Side-chain replacements in a nanobody against an ABM domain-containing protein

The target was an ABM domain-containing protein from Ignavibacteria, possibly a single domain of it: MKYFITIWQYKINPERKDEFENLYGQSGEWITLFKKYKGYLKTELLKDLNNENTFLTLDYWDSKESFKYFKKNSVKEYSGIDKKGEDLTLSEKHIGEFTIKK

The starting nanobody, numbered sequentially along the chain like the target, was: QVQLVESVGGLVQPGDSLRLSCAASGPPVKIRVMAWFRQVPGKEREFVSHIMRNGFDLYADSVEGRFTISRDSAKRTVYLQMNTLAPEDTAAYYCAASTREVGPYYSESDYDSWGQGTLVTVSS

Predicted complex (target, then binder):
């Protein structure tokens, strides 16, 4: 069984680090949204040890189909949360979509 | 306001690929969503694909799996890679952009800037 993973990189506004960590953290609005959808597994928020204001998120889904369903049905909520976070980051980069071997 | 300029389209054969680009110019306002729409003569303009500033992308069912949207934020440019083209894909393709948080970005009214359109013809 292969899980589907999307990976994002964020360079954050250092003066708003706490707000970023709150929005993207386990109790934040992003994960709250993802949890509404069947097939969501978890998100990991990684801090880059060599670049103190750089973070990654790894979002785990049980299939690409589950992630596609989420994307198609969440556009309005997704857009609203994205707006709340737009000033917390200086850049956002989609690293890619991956499968994980078990 | 933001001005959008599409690349030149083209005449291709069924099964071919074509890549469109659209560059934004004007004030450095944040563009939340960039999109492609298309219009077959005599029909209404229809949604093809959009991409948010963070890379979140969606596709109309008719093009999913064949078309890929992408963007380069540094160049304020959106691209549409069109693979496995068929005569049904013949249309004027329009680039669109939105600076507003209005979702879900499927309709023309969700967008506040438009390109002039570029013709893609797939021979039958």
């Amino acid at each position: 069984m292969k899980y589907f993973i999307t990976i994002w990189q964020y360079k954050i506004n250092p003066e708003r680090k706490d707000e970023f960590e709150n929005l993207y953290g386990q109790s934040g609005e992003w994960i709250t949204l993802f949890k509404k959808y069947k097939g969501y597994l978890k998100t990991e928020l990684l801090k880059d040890l060599n670049n103190e204001n750089t973070f990654l998120t790894l979002d785990y889904w049980d299939s690409k189909e589950s992630f596609k369903y989420f994307k198609k049905n969440s556009v309005k909520e997704y857009s609203g949360i994205d707006k709340k976070g737009e000033d917390l980051t200086l850049s956002e980069k989609h690293i890619g979509e991956f499968t994980i071997k078990k | 306001q933001v001005q959008l300029v599409e690349s030149v389209g083209g005449l291709v054969q069924p099964g071919d690929s074509l890549r469109l680009s659209c560059a934004a110019s004007g004030p450095p306002v944040k563009i939340r969503v960039m999109a492609w729409f298309r219009q077959v003569p005599g029909k209404e303009r229809e949604f093809v694909s959009h991409i948010m500033r963070n890379g979140f992308d969606l596709y109309a069912d008719s093009v999913e799996g064949r078309f890929t949207i992408s963007r380069d934020s540094a160049k304020r440019t959106v691209y549409l890679q069109m693979n496995t083209l068929a005569p049904e894909d013949t249309a004027a393709y329009y680039c669109a952009a939105s600076t507003r948080e209005v979702g879900p970005y499927y309709s023309e009214s969700d967008y506040d800037s438009w390109g002039q359109g570029t013709l893609v013809t797939v021979s039958s």

All structures and binding outcomes here were estimated by computation, and none was measured.

The first candidate combined L58M in CDR2 with E101Y and P104D in CDR3, and was predicted to be affinity-enhancing. The binder's E101 had rested against target G80 and K83, whereas tyrosine lay along D82, K83 and E86 and hydrogen-bonded to E86. Removing a negative charge near those acidic residues plausibly helped. M58 kept the leucine's packing on target K71 and K72, and D104 touched target V75 as proline had. No single replacement could be credited, and all three entered the baseline, the best design so far.

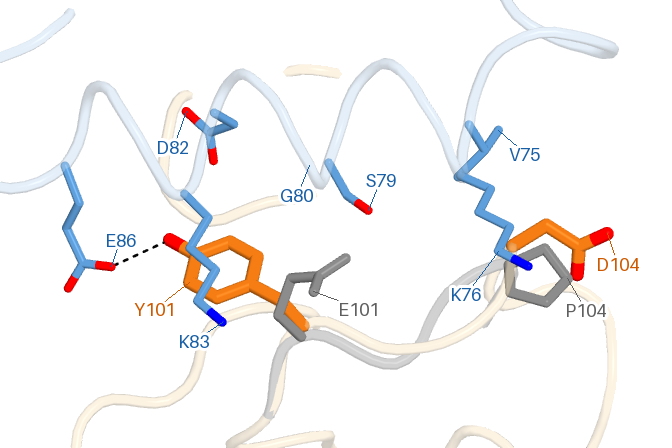
E101Y and P104D near target V75, D82, K83 and E86, with old side chains in gray, new ones in orange and target residues in blue. Dashes in these pictures mark polar contacts in a single prediction; only those that persist from model to model count as bonds in the text.

With F56Y and Y105N in place, the binder appeared to fall far below the baseline in predicted binding. F56 in CDR2 had packed against target K71 and Y78, while Y105 in CDR3 only grazed target V75 and S79. The candidate had no reliable docked structure, so its new contacts were unknown. An added hydroxyl may have fitted poorly at position 56, but either replacement could have been responsible.

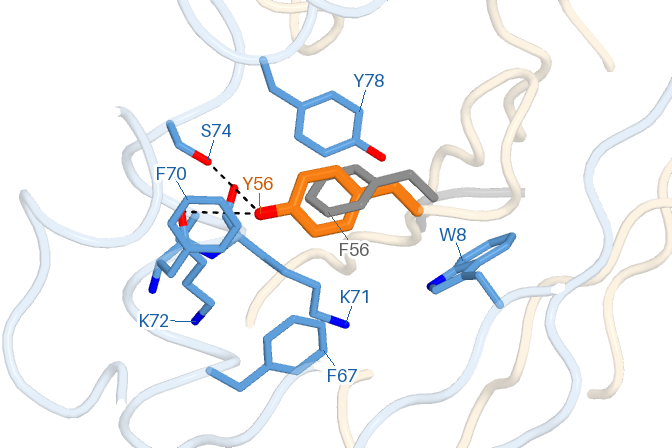
F56Y beside target W8, F67, F70, K71 and Y78.

The sequence containing R53Y, D57E and M58Q, all in CDR2, bound much more loosely in the prediction and could not be placed with confidence. R53 had formed salt bridges with target D82 and E92, D57 had paired with target K71, and M58 had lain against K71 and K72. Tyrosine cannot supply arginine's positive charge, a likely cost, although the longer acid at 57 and the more polar side chain at 58 may also have mattered.

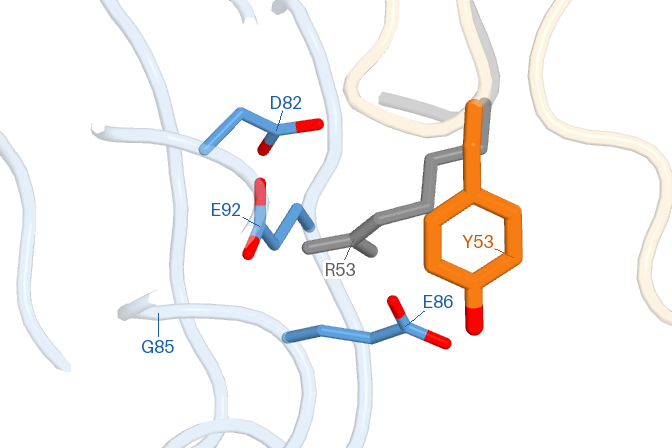
R53Y laid onto the earlier design's pose, near target D82, E86 and E92.

The R32H and N54H mutant was expected to bind less avidly than the baseline. In CDR1, R32 gave up its salt bridge with target E86, and histidine hydrogen-bonded to S79 and D82 instead. In CDR2, N54 had packed on target W8 and E92 and hydrogen-bonded to Y78; H54 left W8 and Y78 for Y10, Y24 and D82. The binder's K30 also lost its salt bridge to E86. The new hydrogen bonds apparently did not repay these losses.

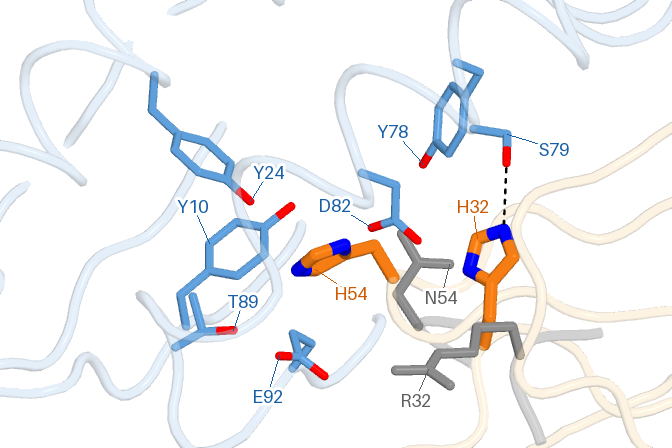
N54H and R32H among target Y10, Y24, Y78, S79, D82 and E92.

The variant carrying F56G and Y105W was predicted to be strongly affinity-lowering, and no dependable pose emerged. Glycine removed the ring that had covered target K71 and Y78, while tryptophan added bulk where Y105 had scarcely reached the target. The emptied space at 56 seemed the likelier cause, although the two were not separated.

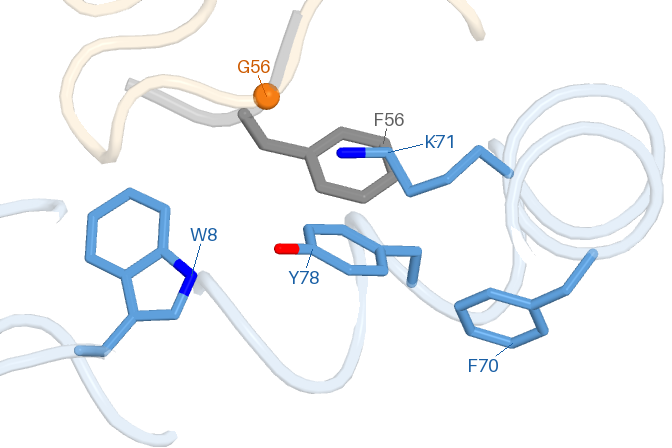
F56G near target W8, F70, K71 and Y78.

With F56I alone, the binder's predicted binding dropped far below the baseline, again without a trustworthy pose. Isoleucine is hydrophobic, so that property was not enough to replace phenylalanine against target K71 and Y78. Its branch at the beta carbon, next to the backbone, may have crowded the loop or pointed the side chain the wrong way.

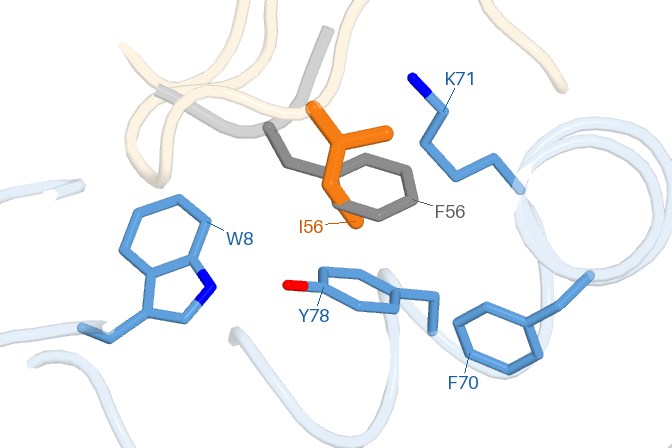
F56I near target W8, F70, K71 and Y78.

The sequence containing G103D in CDR3 bound with about the same predicted tightness, and the baseline was retained. Glycine had only brushed target K76. Aspartate packed against it and the two backbones formed a hydrogen bond, but no salt bridge appeared. Meanwhile the binder's Y106 lost its hydrogen bond to the backbone of target K72, so gains and losses may have cancelled.

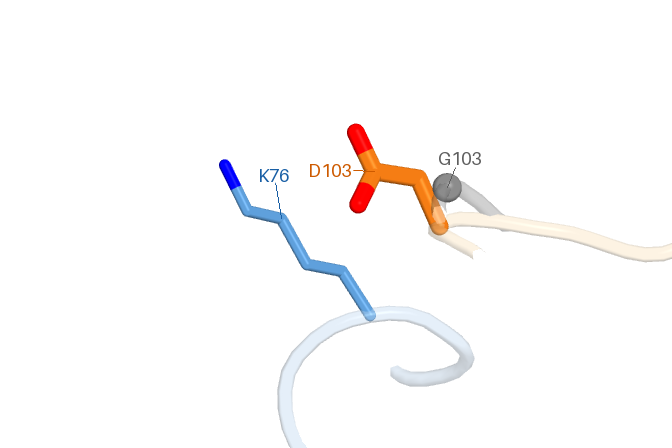
G103D beside target K76.

The G103W mutant was expected to bind less avidly than the baseline. Tryptophan spread over target K76, S79 and G80, far more surface than glycine had reached, while the neighboring binder residue D104 came off target V75. More contact did not mean a better prediction, perhaps because this loop depended on glycine's small size and backbone freedom.

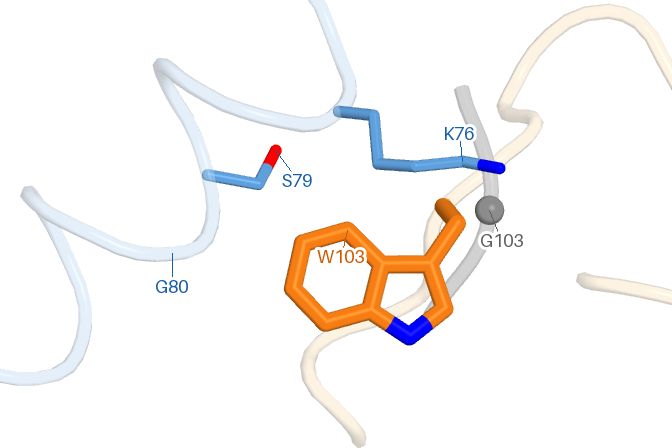
G103W against target K76, S79 and G80.

The combination of N54H and G103T was computed to be affinity-lowering. H54 reached target Y10, Y24 and W30 and still touched Y78, but it abandoned the asparagine's packing on W8 and E92. T103 leaned on target K76, and the salt bridge from binder K30 to target E86 disappeared. Both candidates with H54 had now lost ground, which suggested a poor fit, though each carried a second replacement.

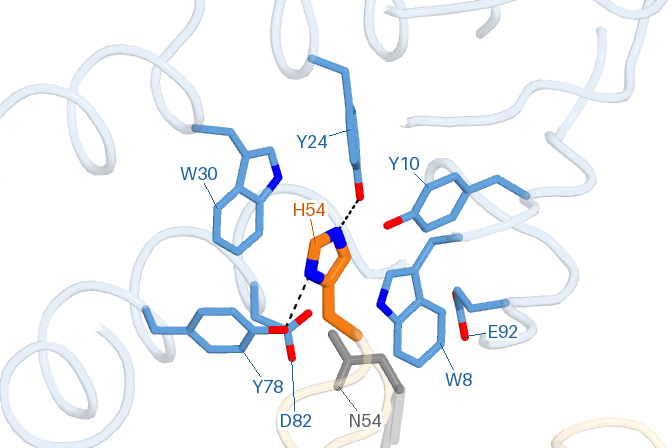
N54H among target W8, Y10, Y24, W30, Y78 and E92.

With Y101D, G103Q and Y106D in CDR3, the binder was predicted to underperform the baseline by a wide margin and had no convincing pose. Y101 had lain along target D82, K83 and E86, so aspartate there removed a ring and probably brought like charges together. G103 had been close to target K76, and Y106 had contacted V75 and the K72 backbone. The blame could not be divided among the three.

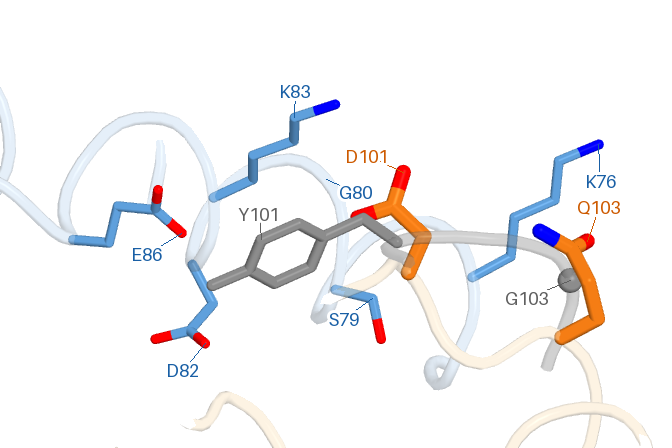
Y101D and G103Q near target K76, S79, D82, K83 and E86.

The sequence containing N54S, G55A and G103R bound more loosely in the model. S54 touched target Y78 and hydrogen-bonded to D82, but lacked the asparagine's contacts with W8 and E92. A55 packed on W8, which glycine had only skimmed. R103 placed a positive charge near target K76, a possible source of repulsion, and binder K30 again lost its salt bridge with target E86.

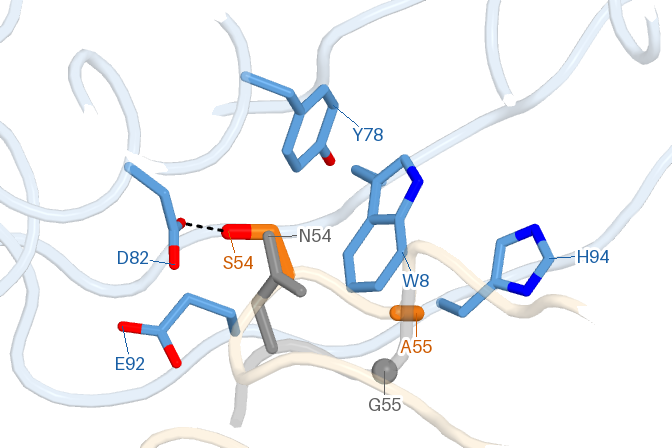
N54S and G55A near target W8, Y78, D82 and E92.

The N54H, F56L and D104N mutant was expected to bind far less avidly than the baseline. The whole pose shifted. H54 moved in among target Y10, Y24, W30 and D82, L56 lay on K71, Y78 and additionally V75, and N104 all but left V75. Salt bridges from binder K30 to target E86 and from framework D61 to target K72 broke. With the binder displaced, little could be concluded about any one replacement.

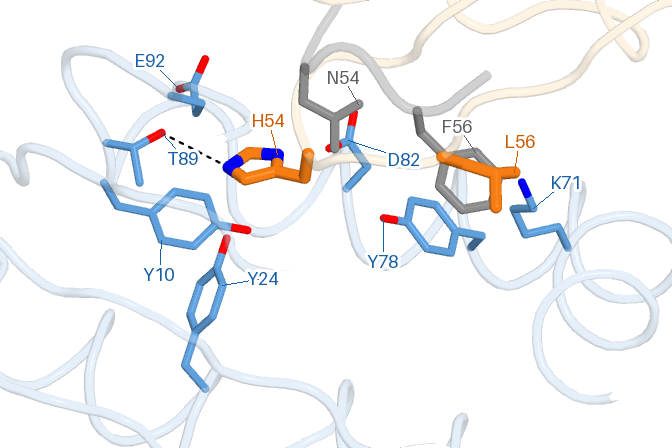
N54H and F56L near target Y10, Y24, K71, Y78, D82 and E92.

F56L on its own was predicted to be affinity-enhancing, and it joined the baseline. Leucine preserved the phenylalanine's packing on target K71 and Y78 and also reached W8. An aromatic ring was therefore unnecessary. Leucine, like phenylalanine and unlike isoleucine, is unbranched at the beta carbon, which suggested that the site selected for shape as well as hydrophobicity. The preceding loss probably came from N54H, D104N or the combination.

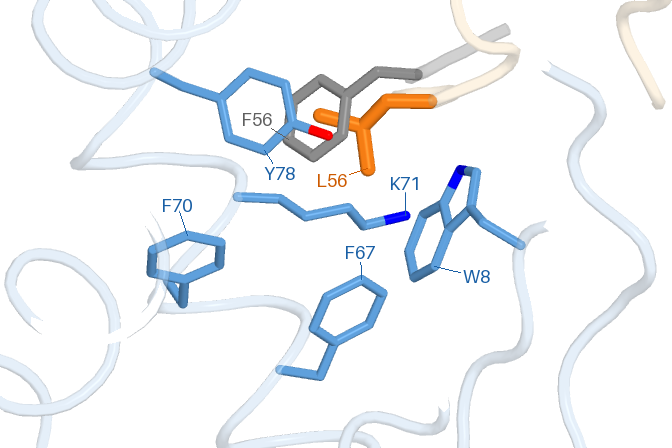
F56L among target W8, F67, F70, K71 and Y78.

With V29L and G103D added, the binder appeared to trail the new baseline badly in predicted binding. Neither valine nor leucine at position 29 in CDR1 made a lasting contact with the target. D103 packed on target K76, which glycine had hardly touched, while binder D104 and Y106 both lost their hold on target V75. This pointed tentatively to a disturbance of CDR3.

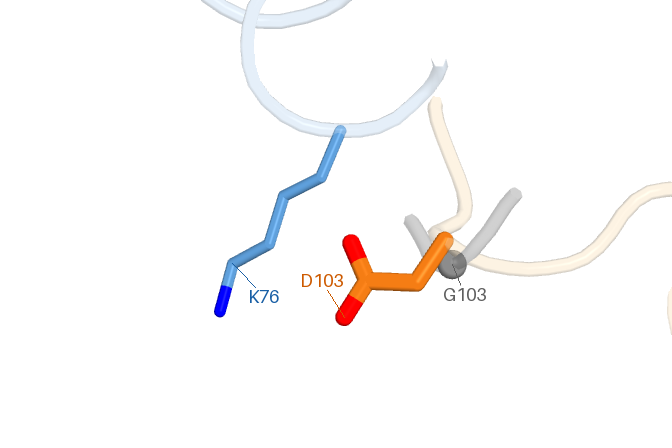
G103D next to target K76.

The sequence containing V29L and S98T bound about as tightly as the baseline in the prediction, and was not carried forward. Neither position, the latter in CDR3, engaged the target steadily before or after. V29L thus seemed tolerated, which made G103D the stronger suspect in the previous candidate.

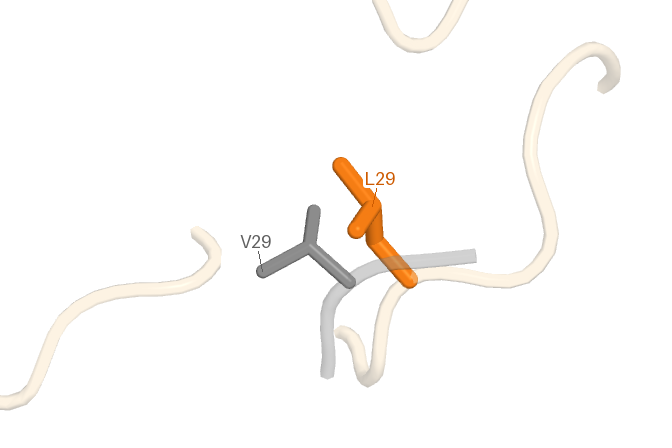
V29L, with no target residue close enough to be drawn.

The R53M mutant was expected to bind far less avidly, and could not be docked convincingly. Arginine had made salt bridges with target D82 and E92, hydrogen-bonded to the D82 backbone and packed against E86. Methionine is also long and flexible, but it has no charge or side-chain hydrogen-bond donor. Together with the earlier candidate carrying R53Y, this implied that the acidic patch needed a positive partner.

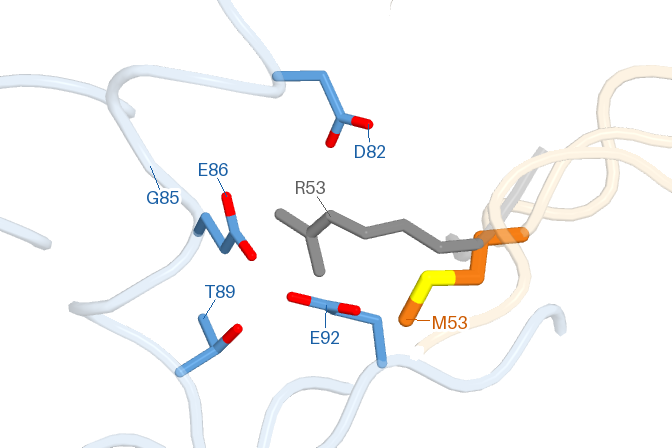
R53M near target D82, G85, E86, T89 and E92.

G103D alone, now on the L56 baseline, was computed to be strongly affinity-lowering. Aspartate again packed on target K76, but binder D104 and Y106 left target V75, and L56 lost the contact with target W8 that it had introduced. The same replacement had been neutral alongside F56. Its effect therefore seemed to depend on the background, although these contact changes hardly explained so large a drop.

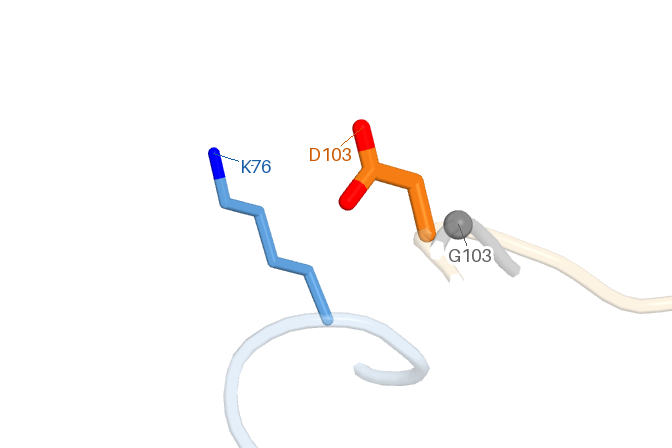
G103D alongside target K76.

With Y106D and D110S in CDR3, the binder was predicted to outbind the baseline, and both replacements were kept. Y106 had packed on target V75 and hydrogen-bonded to the K72 backbone, whereas D106 held no stable contact, and neither residue at 110 did. Elsewhere, binder V102 gained a backbone hydrogen bond to target S79, while K30 lost target D87 and D104 lost target V75. The loop may have settled differently, but the contacts did not clearly account for the gain.

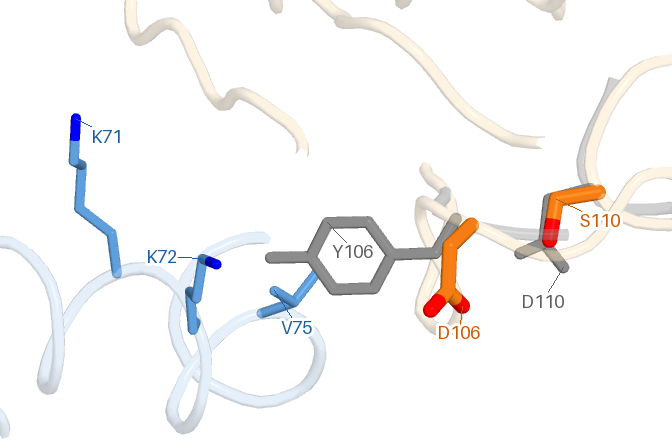
Y106D and D110S, with target K71, K72 and V75.

This last candidate was the best overall, with a confidently modelled interface and far better predicted binding than the start. It carried F56L, L58M, E101Y, P104D, Y106D and D110S: QVQLVESVGGLVQPGDSLRLSCAASGPPVKIRVMAWFRQVPGKEREFVSHIMRNGLDMYADSVEGRFTISRDSAKRTVYLQMNTLAPEDTAAYYCAASTRYVGDYDSESSYDSWGQGTLVTVSS

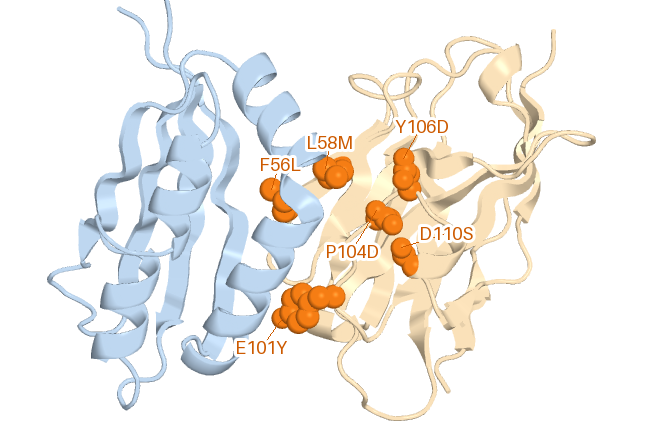
The whole final complex, with the target in pale blue, the binder in pale orange and side chains that differ from the start as orange spheres.

The predictions favored a binder that matched charges on both sides of a hydrophobic contact. Target D82 and E92 called for arginine at binder position 53, and target E86 paired with binder K30 and R32. On the other side, binder D57, D61 and E64 met the target lysines K68, K71 and K72. Between them, leucine was the best residue tried at 56, against target W8, K71 and Y78, with the small polar N54 beside it. Methionine at 58 and tyrosine at 101 belonged to the favored design, the latter lying along the target helix and hydrogen-bonding to E86, though neither was tested alone.

The predictions argued against removing the charge at 53 or placing isoleucine at 56. Less certainly, because other replacements came with them, they disfavored glycine or tyrosine at 56, histidine at 32, histidine or serine at 54, and aspartate at 101. Glycine remained the safest choice at 103, where added side chains could touch more of the target yet never improved predicted binding.